# Reshaping a minibinder against a DUF4157 domain-containing protein

Our target comes from a DUF4157 domain-containing protein of Gemmatimonas aurantiaca: MSTSKIMVVEGIRVRATTNARVPRAITWLRYLPRRVNDWALRHTGRTPLPEHLRPSRLTLGVTLGVHMRFSEDGPDVSPQLFTHEFQHVLQRKRLGFWEYYRRYLVDLVRDGYDHDHDLEREAREYARDNAARFARYCDMLPRRSGHLNDQQAA

We start from this 81-residue minibinder: SSESFEIAKRILKRMLKDFGKFAKVVIKEIKEDYEDDDDDEDLRDELMDVVFGLALTLLFPIAAFFYAFFDSDFDDDDDDD

In silico complex, binder last:
């Protein structure tokens, strides 16, 4: 079901996968603190996790190394989402493995899952400012053979 | 032990079962994506990112689980004079 392709984006060799299960699985895993609160509330009347540790509900893309994974099919991936994930490729290459995850851990401990982490804010602002520049790469993303028949028949 | 202990065990077991289920999905898809490629640094980098990302994903649910367990039991059990 997922489709993977190697692309060159701004001179960088990356892998892009559409219809991926990984972003949804990671979204579900990030909901575990909320599930602990729900279970604790039902059984003890308490919510042991503070609200700032509860995750966002939507993760449509995730970047792992040089691999950008999108839950949607290629035509449905917005240029802003693509650019956001590509900035994570750039951050990972710039910082290296250990510094990248050290920054995420510090922000996670300080601000929880849902707050505006420094690396996430940088990626979001980069995407806001540059999405149009990257739109052409979105056209190169893998797509299911039947997608256009469903969407563009008018 | 107490009813709170049995509830805590059930929650922890459920969390670990669900974590294993979805971690398996993540690892399986990544391995499938690299099956036809040369064994290279990209697969190793991605697997390292997955391992650390999964570890960080568990960090706060486990801490919250122990906080709920200890706050409930230790505060109530601190009645020894």
């Amino acid at each position: 079901m997922s489709t993977s392709k190697i692309m060159v984006v701004e001179g960088i060799r990356v892998r892009a996968t559409t219809n991926a299960r990984v972003p949804r699985a990671i979204t579900w895993l990030r909901y575990l603190p909320r599930r602990v609160n729900d279970w604790a509330l039902r059984h003890t009347g308490r919510t042991p996790l503070p609200e700032h540790l509860r995750p966002s509900r939507l993760t449509l893309g995730v970047t792992l190394g040089v691999h950008m994974r999108f839950s949607e099919d290629g035509p449905d991936v917005s240029p802003q989402l693509f650019t956001h994930e590509f900035q994570h490729v750039l951050q990972r290459k710039r910082l290296g493995f250990w510094e990248y995850y050290r920054r995420y851990l510090v922000d996670l401990v300080r601000d929880g899952y849902d707050h505006d982490h420094d690396l996430e804010r940088e990626a979001r602002e980069y995407a806001r400012d540059n999405a149009a520049r990257f739109a052409r790469y979105c056209d190169m993303l893998p797509r299911r053979s039947g997608h256009l028949n469903d969407q563009q028949a008018a | 032990s107490s009813e709170s202990f049995e509830i805590a065990k059930r929650i922890l077991k459920r969390m670990l079962k669900d974590f294993g289920k979805f971690a398996k999905v993540v690892i399986k898809e990544i391995k499938e994506d690299y099956e036809d490629d040369d064994d290279d640094e990209d697969l190793r980098d991605e697997l390292m990112d997955v391992v650390f990302g999964l570890a960080l994903t568990l960090l706060f649910p486990i801490a919250a689980f122990f906080y709920a367990f200890f706050d409930s039991d230790f505060d109530d059990d601190d009645d020894d004079d």

Let's walk across the site. The target's helices offer a hydrophobic stretch, including L29, L32, V36 and W39, and an aromatic patch around F97 and Y101. Its strands present the positively charged R13, R15 and R69. The binder meets these surfaces with two helices and an acidic loop.

Every structure and binding outcome here is a computer prediction, with nothing measured. Each candidate adds mutations to the best binder so far, which we'll call the reference.

## F19L/V50R

Binder F19, in the first helix, rests against target L29 and L32, while V50, in the second, meets target L64. With leucine and arginine there, predicted affinity falls, so we keep the starting design.

The leucine reaches only target L29, the arginine lands near target R15, and the pose shifts. Lost packing and charge repulsion are both plausible causes.

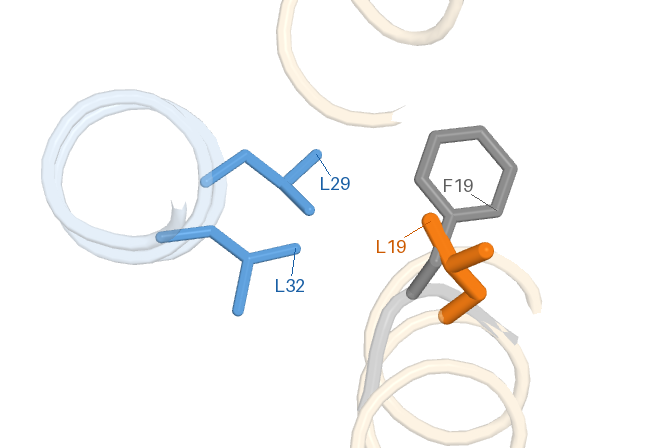
F19L beside target L29 and L32, with the old side chain gray, the new one orange and target residues blue. Each close-up shows one of several predicted models, with close polar atoms joined by dashes; the text goes by what most predictions agree on, which may be fewer bonds.

## I11F/P61A

Binder I11, in the first helix, touches target W39, and P61, in the second, touches target L32 and P33. Substitute phenylalanine and alanine, and predicted affinity rises. This becomes our reference.

The new ring spans target V36 and W39, and the alanine keeps target L32. Broader hydrophobic coverage may help, as may removing a proline from a helix; we can't separate them.

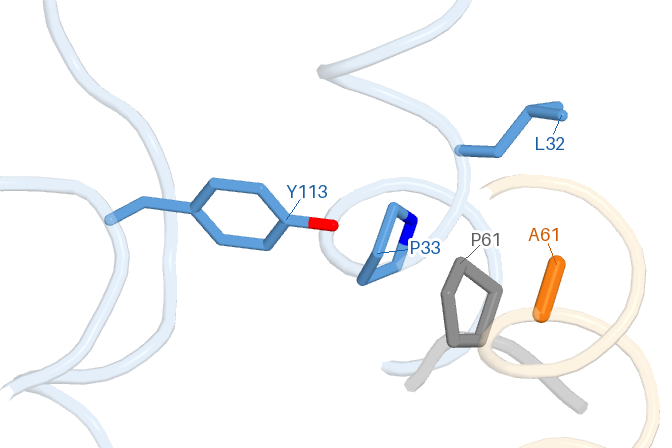
P61A with target L32, P33 and Y113.

## Y34T/A61W/S72H

Binder Y34 lies against target R15, A61 against target L32, and S72 against target T44. They become threonine, tryptophan and histidine. Predicted affinity falls sharply, and the reference stands.

The tryptophan actually adds contacts, including a hydrogen bond to the backbone of target L29, but the threonine and histidine only graze the target. Their lost packing may outweigh that gain, or tryptophan may be too bulky here.

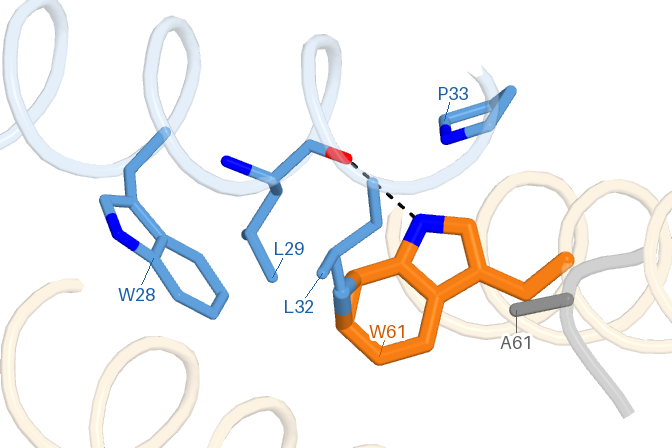
A61W among target W28, L29, L32 and P33.

## F19L/D39E/M48L

These mutations are all conservative. Binder F19 covers target L29 and L32, loop residue D39 pairs with target R13 and R15, and M48 meets target F97. Predicted affinity falls, and we keep none of them.

Binder L48 preserves its contact, but L19 loses target L32 and E39 loses target R15. Either loss could matter, though F19L has now appeared in two setbacks.

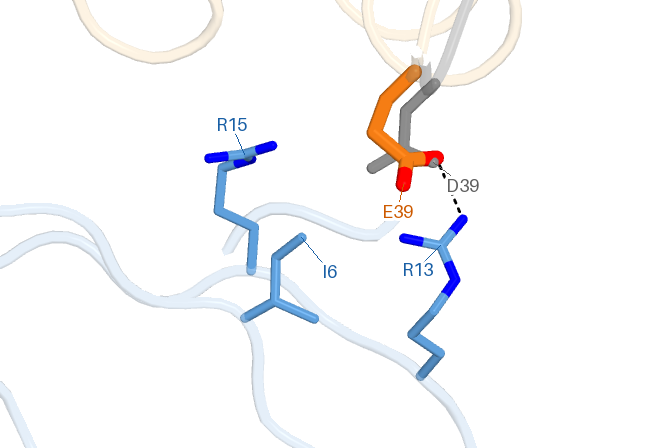
D39E near target I6, R13 and R15.

## T57E/A64Q

In the binder's second helix, T57 touches target L29, and A64 touches target V36 and L49. Glutamate and glutamine leave predicted affinity about level, so the reference stays.

The glutamate hydrogen-bonds to target Y104 and lies along target L108, whereas the glutamine hardly engages anything. A gain and a loss may be cancelling.

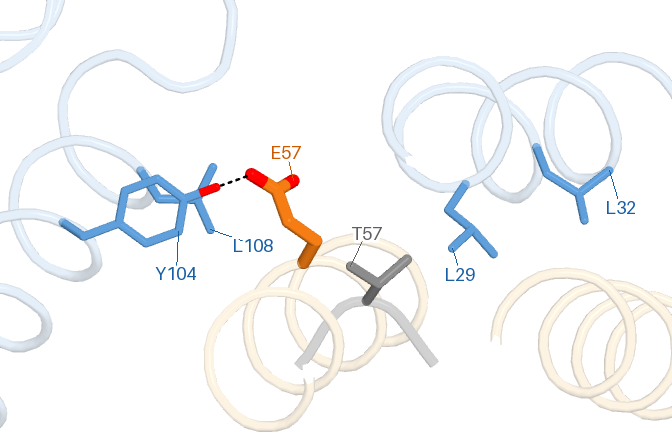
T57E with target L29, L32, Y104 and L108.

## D39Y/D49F

Here two binder acids become aromatic. D39 pairs with target R13 and R15; D49 forms a salt bridge with target R92 and hydrogen bonds to target Y101 and the G65 backbone. Predicted affinity falls, and the candidate is dropped.

The tyrosine hydrogen-bonds to target R13, and the phenylalanine settles among target L64, F97, Y100 and Y101. Their packing probably fails to repay the lost charge pairs.

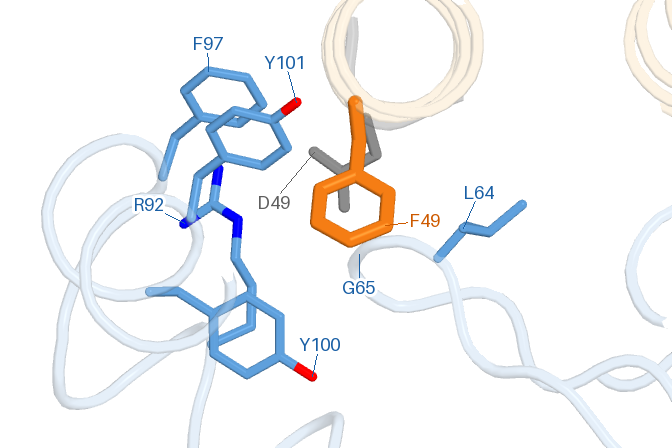
D49F amid target L64, G65, R92, F97, Y100 and Y101.

## D42E/Y67F

Binder D42 pairs with target R13, and Y67 leans on target P48. We lengthen the acid and remove the ring's hydroxyl. Predicted affinity hardly moves, and neither mutation is kept.

The glutamate also reaches target R15 and V66, while the ring moves to target L49. But binder D39 lets go of R15, so the acids may simply be trading a partner.

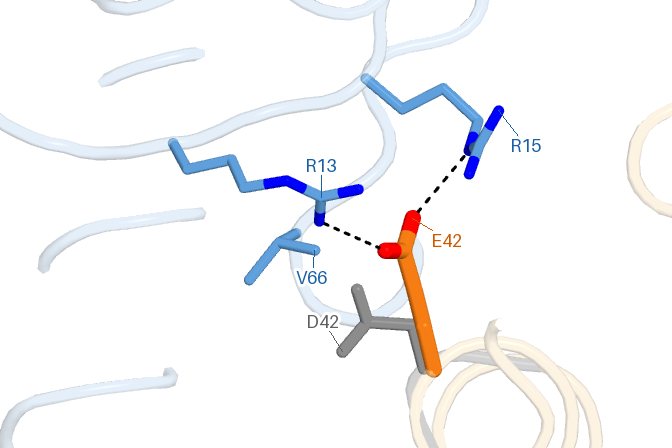
D42E beside target R13, R15 and V66.

## D37E/D75E

Two binder loop aspartates become glutamates: D37, paired with target R15, and D75, paired with target R46. Predicted affinity is essentially unchanged, and the reference holds.

Binder E37 keeps its salt bridge, while E75 has no lasting partner. That suggests the tail's charge pair contributes little.

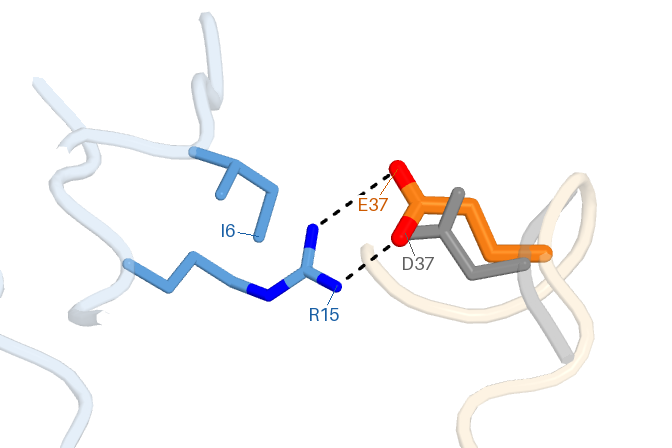
D37E near target I6 and R15.

## D33S/G53V/T57E

Binder D33 contacts target R15 and H67 and pairs with target R69. Binder G53 has no stable contact, and T57 touches target L29. With serine, valine and glutamate, predicted affinity rises, giving us a new reference.

The serine hydrogen-bonds to target R69, the valine meets target Y101, and the glutamate links target R30 and Y104 through a salt bridge and a hydrogen bond. Filling the space beside Y101 and pairing with R30 both look useful, but no mutation is isolated, and T57E was earlier part of a neutral candidate.

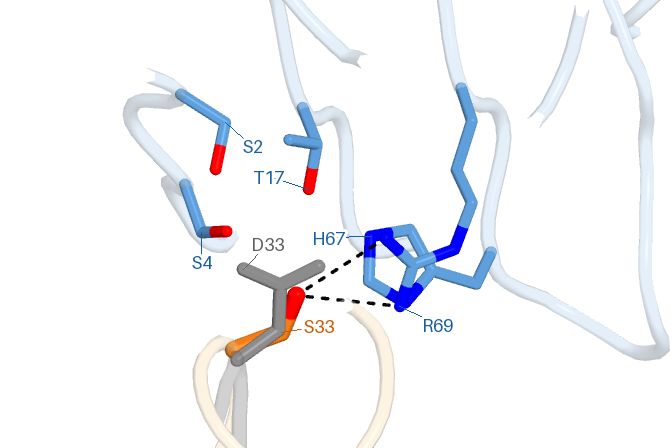
D33S with target S2, S4, T17, H67 and R69.

## I7S/D42E

Binder I7 sits against target W39 and H43, and D42 still pairs with target R13. Put in serine and glutamate, and predicted affinity rises. Both mutations join the reference.

The serine's hydroxyl hydrogen-bonds to target W39 and H43, whose rings carry nitrogen. The glutamate again adds target R15 and V66, now with no contacts lost elsewhere. The earlier neutral candidate with D42E hints that serine matters, but the background has changed, so either could contribute.

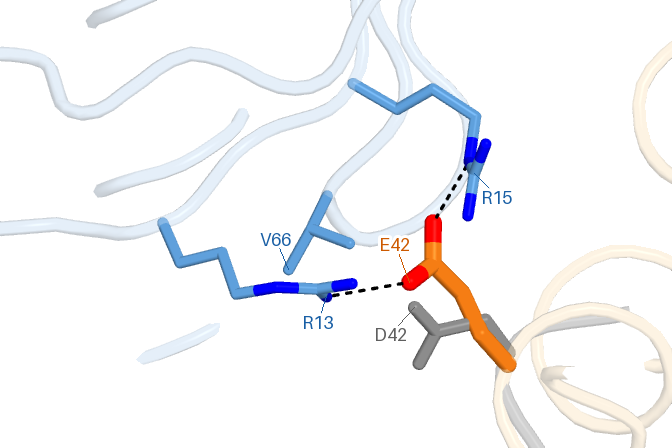
D42E alongside target R13, R15 and V66.

## M48R/S72V

Binder M48 touches target F97, and S72 touches target T44. Arginine and valine bring no real change in predicted affinity and are left behind.

Both preserve those contacts, although the arginine sits near the like-charged target R92. Its long hydrocarbon stem can perhaps stand in for methionine.

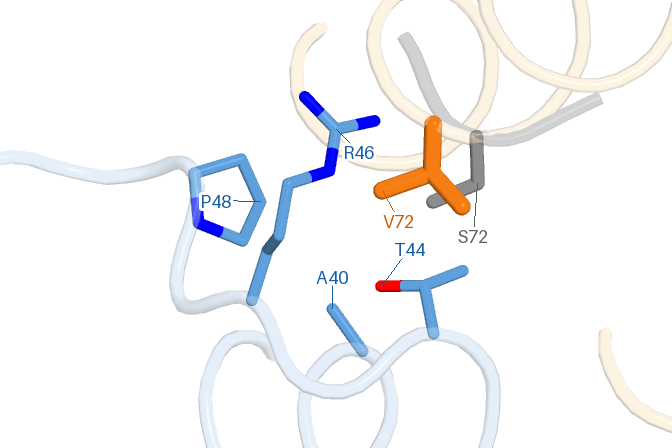
S72V near target A40, T44, R46 and P48.

## L56F/D80N

Binder L56 nestles against target Y104 and L105, while D80, in the tail, has no regular partner. With phenylalanine and asparagine, predicted affinity holds steady, as does the reference.

The ring meets target L105 and L108, but binder F60 gives up L108, and the asparagine stays free. This looks like packing being redistributed.

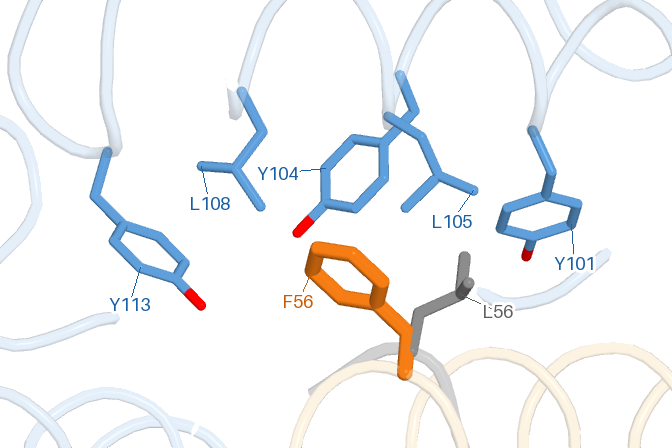
L56F among target Y101, Y104, L105, L108 and Y113.

## F22V/L54M/Y67W

Binder F22 covers target A25, W28 and L29; L54 brushes target I26 and L29; and Y67 rests on target P48. After the switch to valine, methionine and tryptophan, predicted affinity is much the same, so we keep the reference.

The valine loses target L29 just as the methionine takes it up, which may compensate. The tryptophan makes only glancing contact.

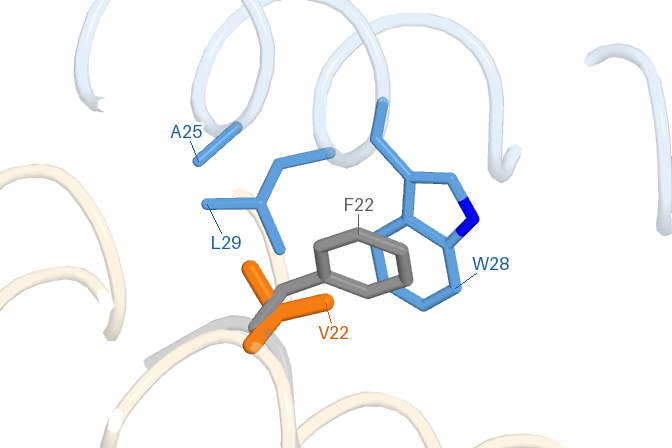
F22V beside target A25, W28 and L29.

## M48R/L56F

Now two familiar mutations come together, at binder M48, against target F97, and L56, against target Y104 and L105. Predicted affinity stays about level, and neither is adopted.

The arginine retains target F97, and the phenylalanine again exchanges target Y104 for L108. Both positions appear to tolerate these replacements.

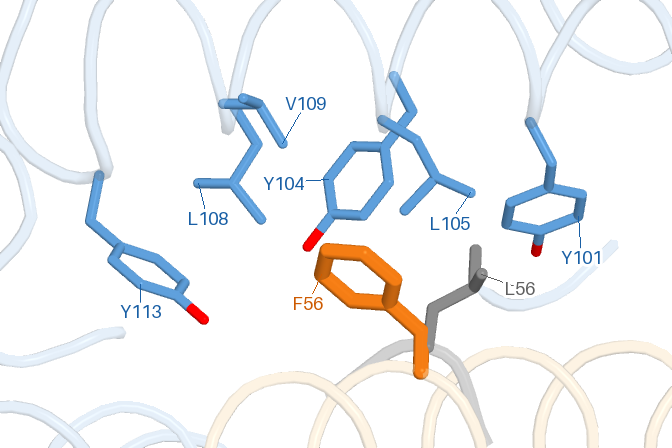
L56F with target Y104, L105, L108 and their neighbors.

## E46S/F65N/A68Q

Binder E46 pairs with target R69, hydrogen-bonds to target H67 and touches target L64. Further along that helix, F65 covers target V36 and W39, and A68 meets target P48. All become neutral and polar. Predicted affinity falls, leaving the reference in place.

The serine is scarcely in contact, and the asparagine loses target W39. The glutamine gains a hydrogen bond to the backbone of target T47, apparently too little to replace a salt bridge and an aromatic ring.

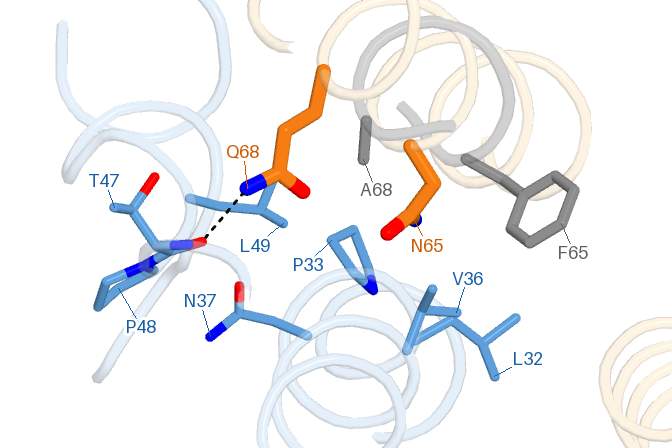
A68Q and F65N near target P33, V36, T47, P48 and L49, with the old binder overlaid on the new pose.

## E42N/D49Y

Binder E42 pairs with target R13 and R15, and D49 with target R92. Asparagine and tyrosine remove both charges. Predicted affinity falls, so the acids stay.

The asparagine merely skims target V66. The tyrosine fits against target L64, R92, F97 and Y101 but cannot form a salt bridge. As with D49F, charge pairing seems preferable to bulk, though each candidate also removes another acid.

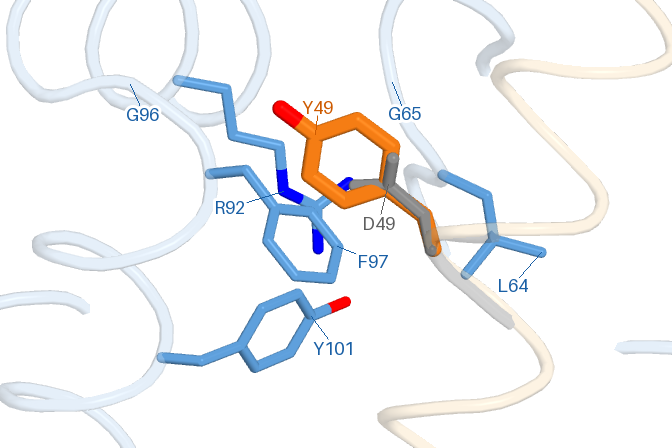
D49Y amid target L64, G65, R92, F97 and Y101.

## F19L/Y34F

Binder F19 now touches just target L29, and Y34 lies along target R15. With leucine and phenylalanine, predicted affinity falls, and we discard the pair.

The phenylalanine keeps target R15, while the leucine slips to target W28. Every candidate carrying F19L has lost ground, which suggests the ring at 19 matters, although we never see that mutation alone.

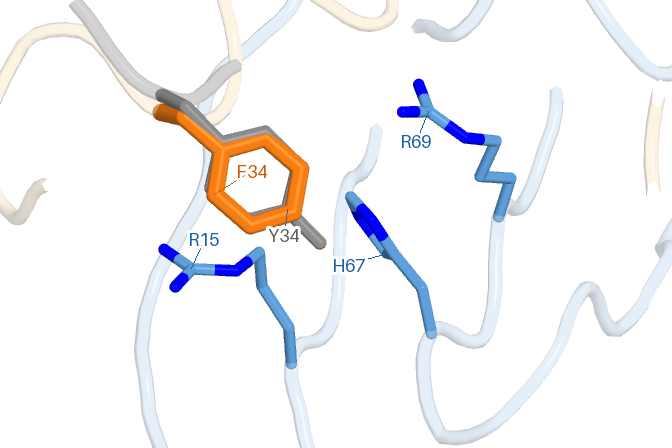
Y34F beside target R15, H67 and R69.

## F11L/L54R

Binder F11 spreads across target R35, V36 and W39, and L54 lightly touches target I26 and L29. They become leucine and arginine. Predicted affinity falls steeply, and the reference stands.

The leucine holds only target W39, and binder S7 loses its hydrogen bond to that residue. The arginine reaches target L29 but brings positive charge near target R30. Reduced coverage and repulsion may be adding up.

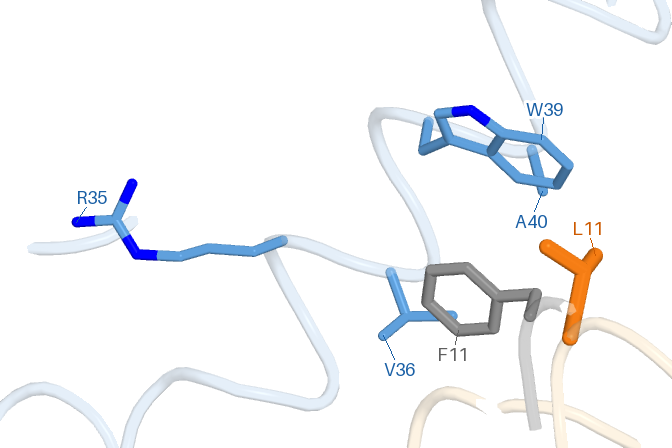
F11L with target R35, V36, W39 and A40.

## D37E/D80S

Binder D37 pairs with target R15, and D80 has no persistent contact. Glutamate and serine leave predicted affinity about where it was, and we retain the reference.

The salt bridge survives and the tail position stays unengaged, so either acid seems to serve at 37.

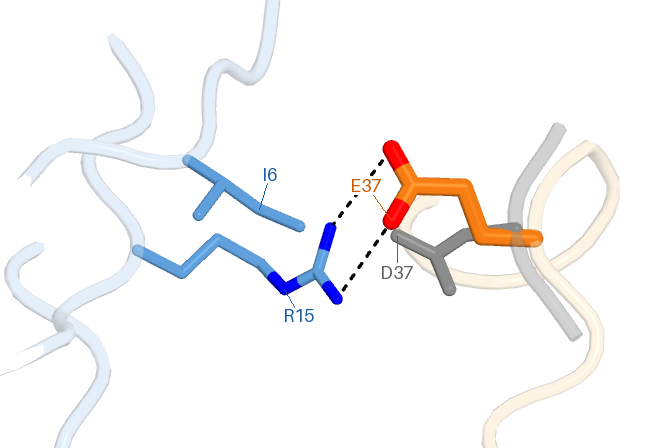
D37E beside target I6 and R15.

## What this target wants from a binder

Our best design carries I7S/I11F/D33S/D42E/G53V/T57E/P61A. Its predicted affinity is far above the start's, and its interface is modelled with confidence.

Here is its sequence: SSESFESAKRFLKRMLKDFGKFAKVVIKEIKESYEDDDDDEELRDELMDVVFVLALELLFAIAAFFYAFFDSDFDDDDDDD

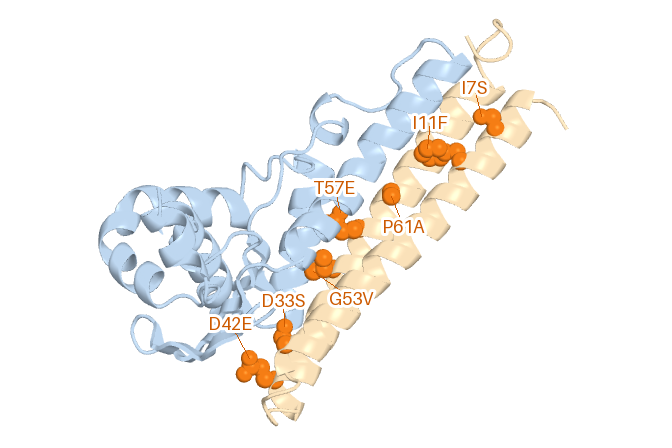
The final complex, with the target pale blue, the binder pale orange and side chains that differ from the start as orange spheres.

Because the mutations come in groups, our lessons about single positions are inferences. Along the target's hydrophobic stretch from L29 to W39, the predictions favor phenylalanines at binder positions 11, 19 and 65, with a small alanine at 61. They also favor serine at 7, hydrogen-bonding to target W39 and H43, and valine at 53, against target Y101.

Opposite the target's arginines, they mostly favor acids: binder D39 facing target R13, E42 facing R13 and R15, E46 facing R69, D49 facing R92, and E57 facing R30. A serine suffices at binder position 33, and positions 37, 48, 56, 67 and the tail tolerate the replacements tried.

The predictions disfavor trading those salt bridges for aromatic bulk, shrinking the rings at binder positions 11, 19, 34 and 65, putting tryptophan at 61, or placing arginine at 50 or 54, where the target already has positive charge nearby.